# Reading an antibody interface with G5P, mutation by mutation

The target is DNA-binding protein G5P: MSVKVTVLKNEIDERGGSFKNDAGDNVEYTTRKQKAKLETGGFAYPFDVRLDKGQPGYPEGEYELDIESMLQVNKGVASLSKFTVLRPLHKAAPRAATP

The starting antibody Fv, with VH and VL each numbered sequentially, is: VH: QVQLVQSGAEVKKPGASVKVSCKASGYTFTNAAIHWVRQAPGQGLEWVGWIMPKDGVTFYAQKFRGRVTMTRDTSISTAYMELSRLRSDDTAVYYCARLDYSTDTGSFDYWGRGTLVTVSS VL: QAVLTQPPSVSGAPGQRVTISCTGSSSNKVNIKYVHWYQQLPGTAPKLLIYGNNNRPSGVPDRFSGSKSGTSASLAITGLQAEDEADYYCQSRGNKNNAPVFGGGTQLTVL

Predicted complex (target, then binder):
């Protein structure tokens, strides 16, 4: 059984702050989220896709939640990463229209 | 050291296709998107699209949808951009660039040297 | 369409200070939270010069600096040197589709 995630908007909602590192440089950080819908067990939920570093954002469309890629184990305790990992439903992102 | 090594220059006729490669080294290839950016002679930078190597998700500029395909081979840390139905105004240097994933600010911290694609009859 | 506007050219004498502006067409089309700058020497690939408005990567001299105010960003070059003669591009992203947006470029001439 898969958990379906529909990315509703391409737009990334960025919220950030800053801090000084040990060298005194001002280092900005950001949380990056996309509005989505999560469907599981016959229910649909508002859902934020939290983007990890290096993720460019997901194009609008339907995906599977890649739970296995989100799974973390620390000191024998399993948990899910706060960063969402999605997988295309049809093994590839939508291609540009080709003949 | 991070490097993006691109394939060599290409000369093509209108209507043909070209496939440019970009081999990454010095970092974990699947950690960051690879963007493709082109520059026609004497012109500015024009974004073509990106591919995320981890899952193969792509996003293309509207101008290129229907003519561009971006792929990757994670076993050899290589991204590809294929542009079909070439026209003379596709003559440009095509760069691959890495999306910076250490600061998460959206910069391109490493660039390939570029691949000149010349489209002439 | 999201647009970043730069002056087409600027010039300065050696030792002088020059600035290059980068202005978003509209805050609802261009996300100007982070502006990055690239230097492109003739015949070479762009090189990251400033990231995240005001940070220098390792190896970039401190005479290059970036700042941002409102919807406008600025690259400043002090102590201008002949080797600074290059094209300079700012870059941000579009709000609607998150695609990178490059400024049109600024040709810096050292007199």
């Amino acid at each position: 059984m898969s958990v379906k995630v529909t990315v509703l908007k391409n737009e990334i909602d960025e919220r950030g702050g800053s801090f000084k590192n040990d060298a005194g440089d001002n280092v900005e950080y950001t949380t990056r989220k996309q509005k989505a819908k999560l469907e599981t067990g016959g229910f649909a939920y508002p859902f934020d896709v939290r983007l990890d570093k290096g993720q460019p954002g997901y194009p609008e469309g339907e995906y599977e939640l890649d739970i296995e890629s989100m799974l973390q184990v620390n000191k024998g305790v399993a948990s899910l990463s706060k960063f969402t990992v999605l997988r295309p439903l049809h093994k590839a992102a939508p291609r540009a229209a080709t003949p | 050291q991070v490097q993006l090594v691109q394939s060599g220059a290409e000369v093509k006729k209108p209507g043909a296709s070209v496939k440019v490669s970009c081999k990454a080294s010095g970092y974990t290839f699947t950690n960051a998107a690879i963007h493709w950016v082109r520059q026609a002679p004497g012109q500015g930078l024009e974004w073509v699209g990106w591919i995320m190597p981890k899952d193969g998700v792509t996003f293309y500029a509207q101008k290129f949808r229907g003519r561009v395909t971006m792929t990757r081979d994670t076993s050899i840390s290589t991204a590809y951009m294929e542009l079909s139905r070439l026209r003379s105004d596709d003559t440009a240097v095509y760069y691959c660039a890495r999306l910076d994933y250490s600061t998460d600010t959206g910069s391109f911290d490493y660039w390939g040297r570029g691949t000149l694609v010349t489209v002439s009859s | 369409q999201a647009v970043l506007t730069q002056p087409p050219s600027v010039s300065g004498a050696p030792g002088q200070r020059v600035t290059i502006s980068c202005t978003g067409s509209s805050s609802n089309k261009v996300n100007i939270k982070y502006v990055h700058w690239y230097q492109q020497l003739p015949g070479t690939a762009p090189k990251l010069l400033i990231y995240g408005n005001n940070n220098r990567p390792s190896g970039v001299p401190d005479r290059f600096s970036g700042s941002k105010s409102g919807t406008s960003a600025s690259l400043a070059i002090t102590g201008l040197q002949a080797e600074d003669e290059a094209d300079y591009y700012c870059q941000s992203r579009g709000n609607k589709n998150n695609a990178p947006v490059f400024g049109g470029g600024t040709q810096l001439t050292v007199l």

Every structure here is predicted, and each verdict on binding comes from a computed assessment of that interface rather than a measurement.

## Around the VH loops

What does VH T58P do in CDR-H2? Predicted affinity decreases, so the starting design remains the baseline, the design on which each round builds. Proline removes a hydroxyl and restricts the backbone, but neither version docks reliably on G5P, so contacts cannot explain the loss.

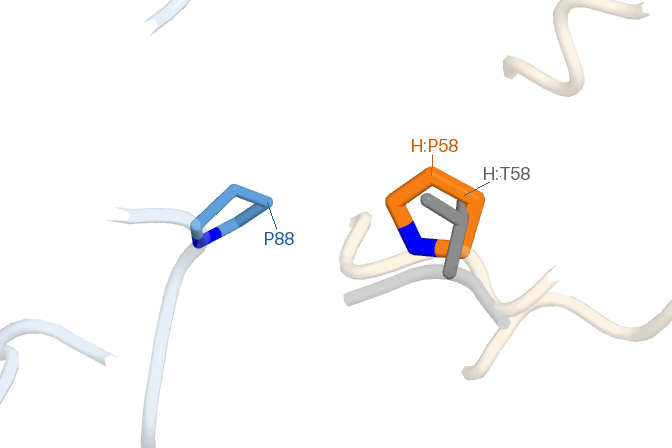
VH T58P near target P88, with the old binder overlaid on the new pose; the old side chain is gray, the new one orange and target residues blue. Only one of the repeated predictions is pictured each time, with dashes for its possible hydrogen bonds; the description keeps to bonds found in a majority of the models.

How does VH A32D + S102G fare? The modelled interface deteriorates. CDR-H1 gains a negative charge while CDR-H3 trades serine for flexible glycine. The binding geometry is uncertain before and after, and the two effects cannot be separated.

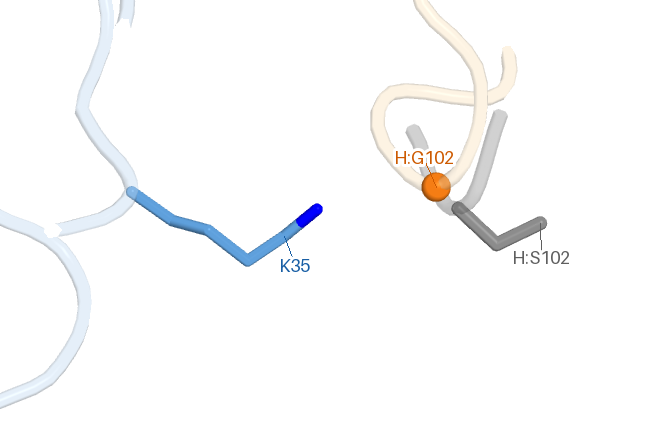
VH S102G and target K35, with the old binder superimposed on the new pose.

What about two phenylalanines, VH T58F + VL N54F? This pair lowers predicted affinity. Aromatic rings replace small polar groups in CDR-H2 and CDR-L2, with no dependable placement to show whether either meets the target.

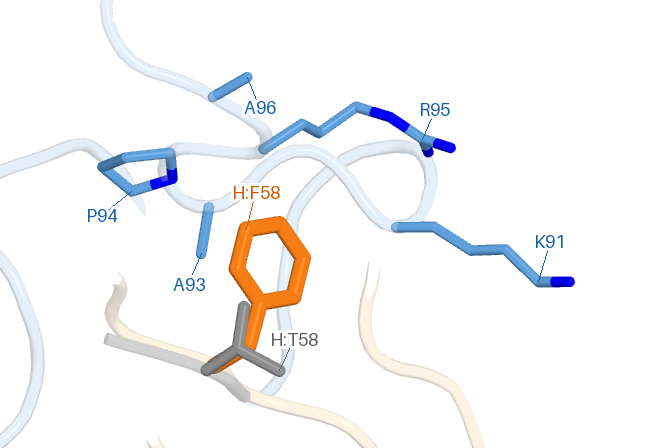
VH T58F with target K91, A93, P94, R95 and A96.

Does VH A33L + L99N change the picture? The interface deteriorates in the model. CDR-H1 gains bulk, and a hydrophobic side chain in CDR-H3 turns polar. Either might be unfavorable, but the docking stays unresolved.

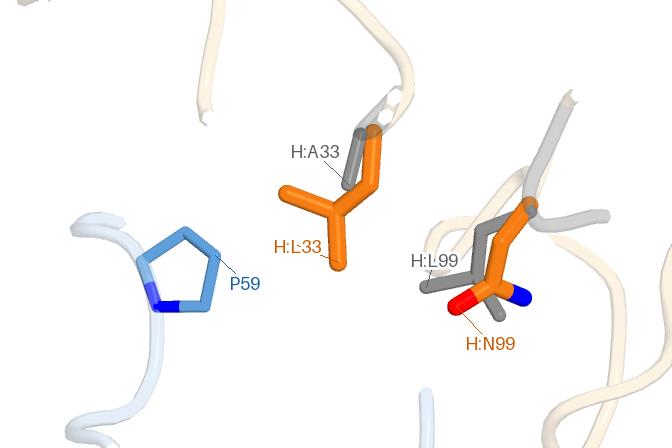
VH A33L + L99N near target P59, with the old binder laid over the new pose.

What happens with VH V57M alone? Predicted affinity falls. A compact, branched side chain in CDR-H2 becomes long and flexible while staying hydrophobic. Shape may matter here, although there are no trustworthy contacts to confirm it.

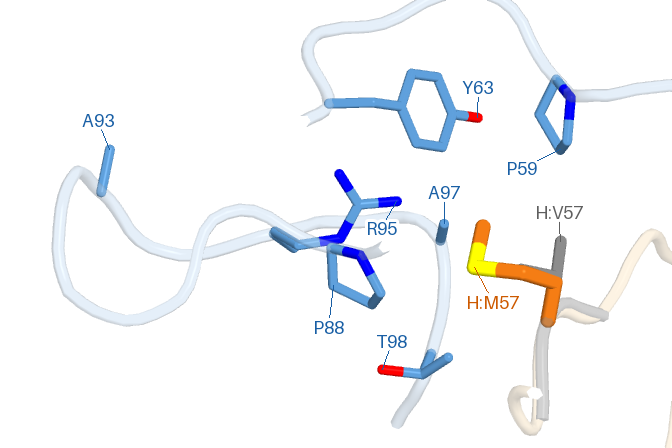
VH V57M with target residues including P59, Y63 and P88.

## Across the VL and VH loops

How does the model respond to VL N55E + R93H? Its interface deteriorates. Adding a carboxylate to CDR-L2 and removing an arginine from CDR-L3 both make VL more negative, but without a settled orientation the loss cannot be traced to any charge pair.

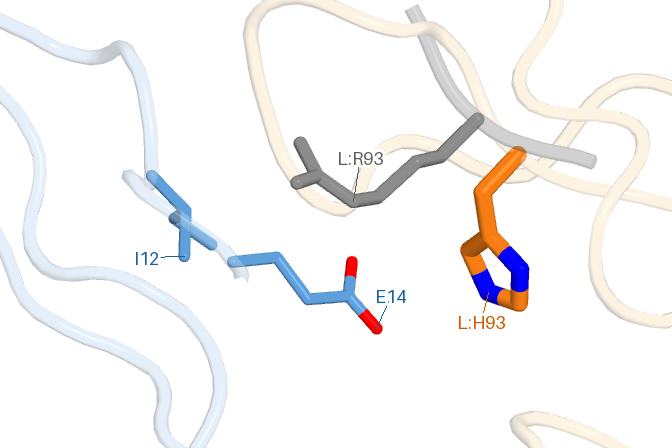
VL R93H beside target I12 and E14.

Where does VH W50M + VL N95I lead? To a decrease in predicted affinity. CDR-H2 gives up a broad indole ring, and CDR-L3 swaps an amide for a branched hydrocarbon. The complex remains too uncertain to say why this hurts.

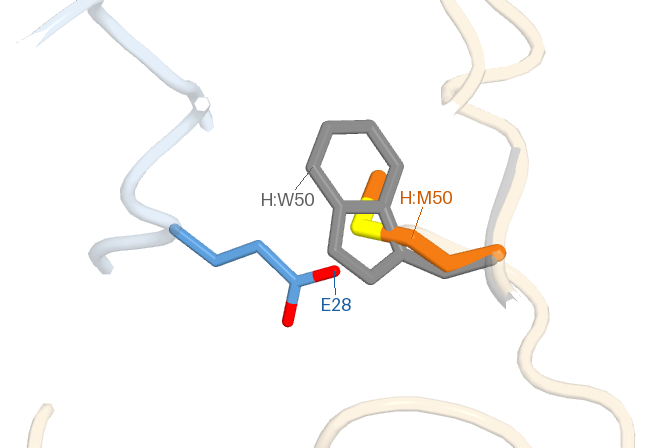
VH W50M and target E28, with the old binder aligned onto the new pose.

And VH T58L + VL R93W? The modelled interface again deteriorates, still without a reliable fit. Both mutations add hydrophobic surface. Every replacement of VH T58 or VL R93 so far accompanies a loss, though only VH T58P is tested alone.

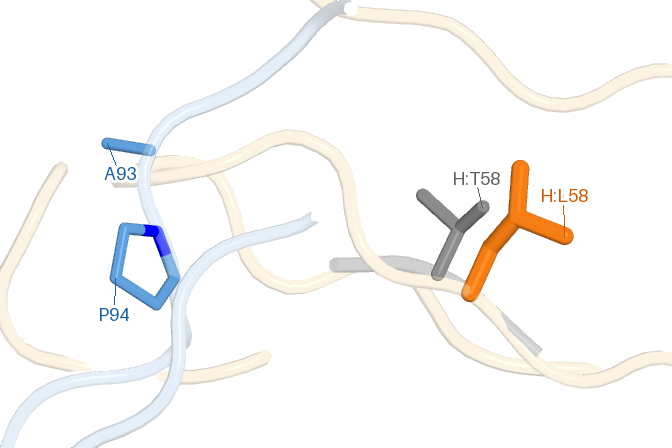
VH T58L near target A93 and P94.

What comes of VH A32M + VL N54P? Predicted affinity drops. Methionine lengthens a CDR-H1 side chain and proline constrains CDR-L2, but the ambiguous docking offers no structural explanation.

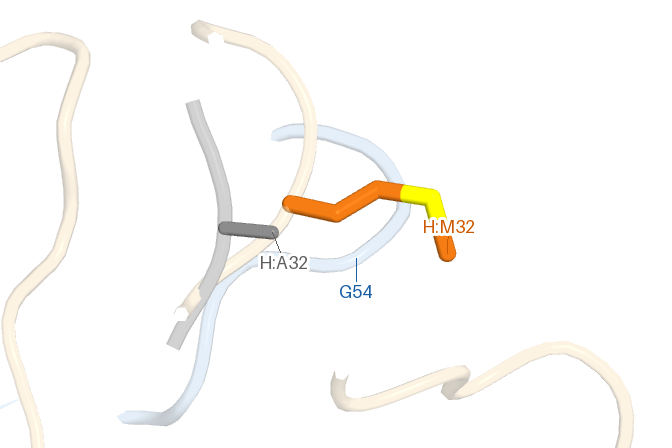
VH A32M beside target G54.

Does VH S102W make a difference in CDR-H3? It decreases predicted affinity, leaving the starting design as the baseline. Tryptophan may be hard to accommodate in place of a small serine, though neither complex is defined well enough to tell.

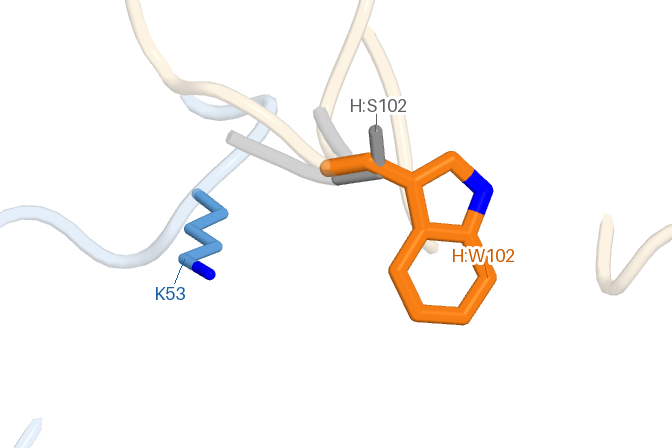
VH S102W beside target K53.

## Charges in CDR-H2, CDR-L3 and CDR-H3

What do two aspartates, VH G56D + VL N98D, bring? Predicted affinity increases sharply, and the pair becomes the new baseline.

The previously unsettled Fv now docks convincingly. In CDR-L3, VL D98 forms a salt bridge with target R32, rests against target P56 and hydrogen-bonds to the backbone of target G57. Aspartate is about the size of asparagine, but its negative charge complements arginine, and its oxygens readily accept hydrogen bonds.

VH D56, in CDR-H2, makes no consistent contact with G5P. That makes VL D98 the easier explanation, but the mutations arrive together, and VH D56 could contribute through loop shape or overall charge.

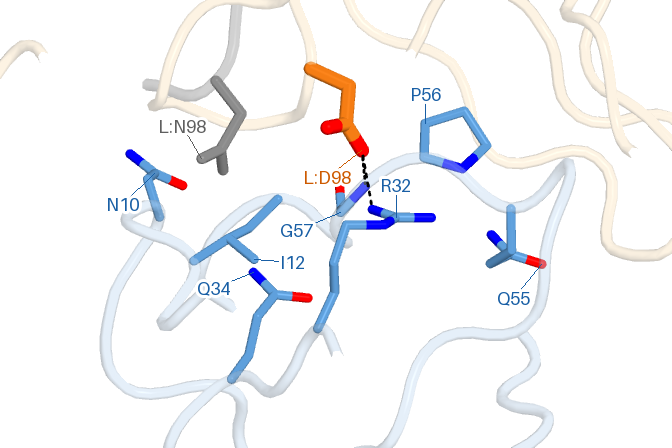
VL N98D with target residues including R32, Q34, P56 and G57.

What follows from VH D104Y + VL D98L? The modelled interface deteriorates severely, and the baseline keeps both aspartates.

Before the change, VH D104 in CDR-H3 lies against target R32 and K53, and both it and VL D98 form salt bridges to that arginine. Afterward, the Fv has no reliable placement. Neither tyrosine nor leucine supplies a negative charge, and the leucine side chain cannot hydrogen-bond to target G57. Charge pairing around target R32 probably anchors the complex, although this round cannot say which aspartate matters more.

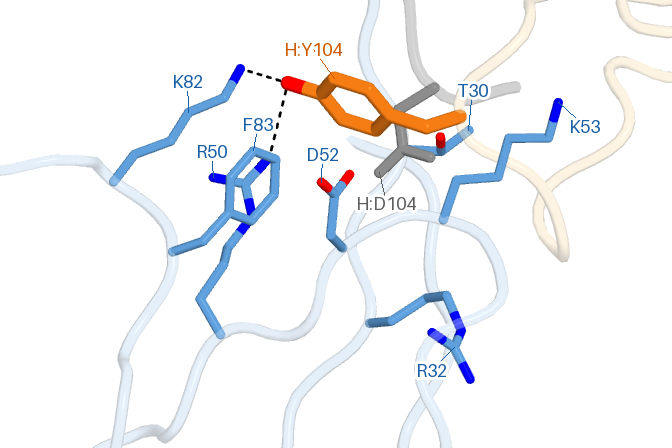
VH D104Y with target residues including T30, R32, D52 and K53.

## Along CDR-H2 and CDR-L3

How does VH K54R + VL N95K compare? The modelled interface improves, and both mutations carry forward.

VH K54 only grazes target V85, whereas arginine packs against it and hydrogen-bonds to target Q55. Its longer reach and broad guanidinium group plausibly suit this spot. VL K95 keeps the hydrogen bond that asparagine makes with target I12, a link between backbones that needs no particular side chain. Elsewhere, VH W50 gains contact with target G57. The visible gains lie in VH, but neither mutation is tested separately.

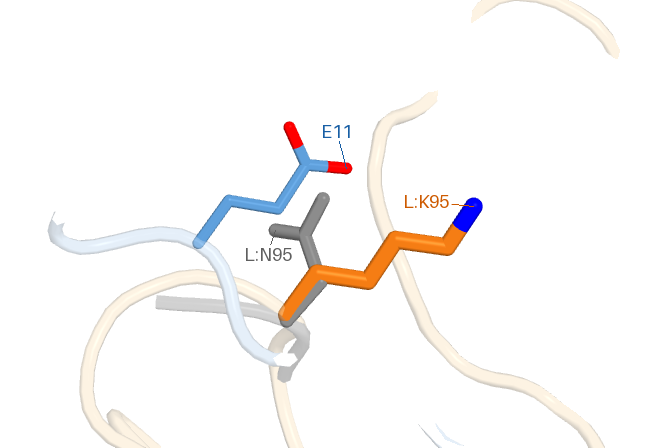
VL N95K near target E11.

What is the effect of VH D55N? Predicted affinity increases, and this variant takes over as the baseline.

The aspartate hydrogen-bonds to target Y58. Asparagine keeps that partner and adds bonds to target Q55 and the backbone of target L86. A likely reason is that an amide can donate hydrogen bonds as well as accept them, whereas a carboxylate only accepts.

The surroundings adjust too: VH W50 now meets target P59, and VH M52 meets target G54. In exchange, VH R54 loses its bond to target Q55, VL K95 loses its backbone bond to target I12, and VH D104 stops packing against target R32 while retaining the salt bridge. Contacts that accompany one gain need not survive another.

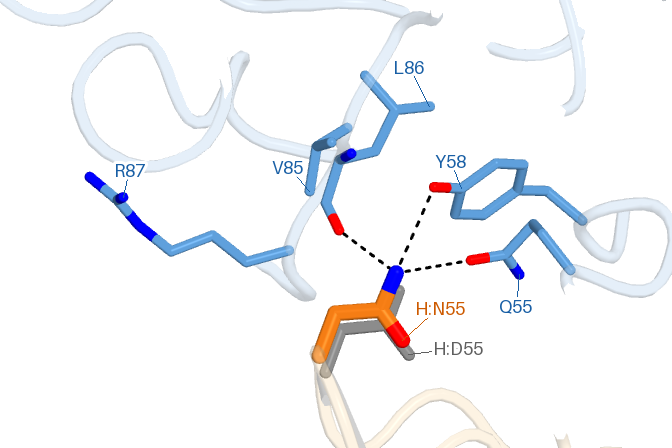
VH D55N among target Q55, Y58, V85, L86 and R87.

What about exchanging aromatic rings with VH W50Y? The modelled interface deteriorates, so tryptophan stays.

Its indole spans target P56, G57 and P59. Tyrosine packs against only the first of these, although it adds a hydrogen bond to the backbone of target G57. Meanwhile, VL D98 gains contact with target I12, but VL R93 no longer packs against target R32, and VL N97 loses both its packing and its hydrogen bond with target G57. Broad coverage of this proline and glycine surface appears to be worth more than the new polar contact.

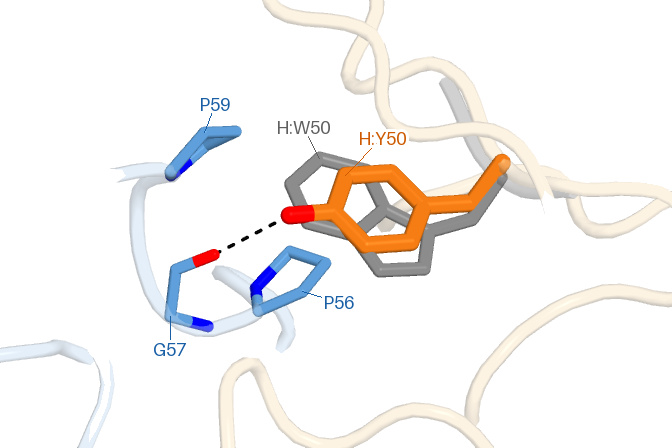
VH W50Y against target P56, G57 and P59.

## The interface as a whole

The best design overall carries VH K54R + D55N + G56D and VL N95K + N98D, with predicted affinity far above that of the start: VH: QVQLVQSGAEVKKPGASVKVSCKASGYTFTNAAIHWVRQAPGQGLEWVGWIMPRNDVTFYAQKFRGRVTMTRDTSISTAYMELSRLRSDDTAVYYCARLDYSTDTGSFDYWGRGTLVTVSS VL: QAVLTQPPSVSGAPGQRVTISCTGSSSNKVNIKYVHWYQQLPGTAPKLLIYGNNNRPSGVPDRFSGSKSGTSASLAITGLQAEDEADYYCQSRGKKNDAPVFGGGTQLTVL

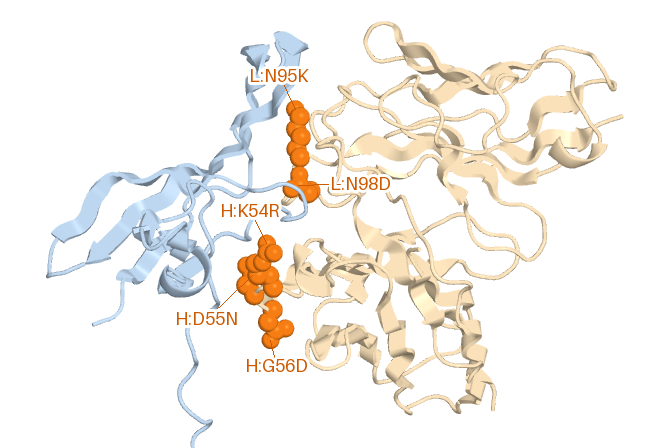
The whole complex, with G5P pale blue, the Fv pale orange and side chains that differ from the start as orange spheres.

Around target R32, the predictions favor negative charge, supplied by VH D104 and VL D98. Target E14 takes complementary partners: a salt bridge from VL R93, despite that residue's closeness to the like-charged target R32, and a hydrogen bond from VL N31.

Along the target loop from K53 to P59, they favor broad aromatic and hydrophobic surfaces. VH W50 and M52 cover the middle, joined by VH A33, F59, L99 and Y101, while VH V57 meets target Y58 and P88. Small amides at VH N55 and VL N97 add hydrogen bonds to the target backbone.

The models argue against replacing both R32-facing aspartates with uncharged residues, shrinking VH W50 to tyrosine, or choosing aspartate over asparagine at VH position 55.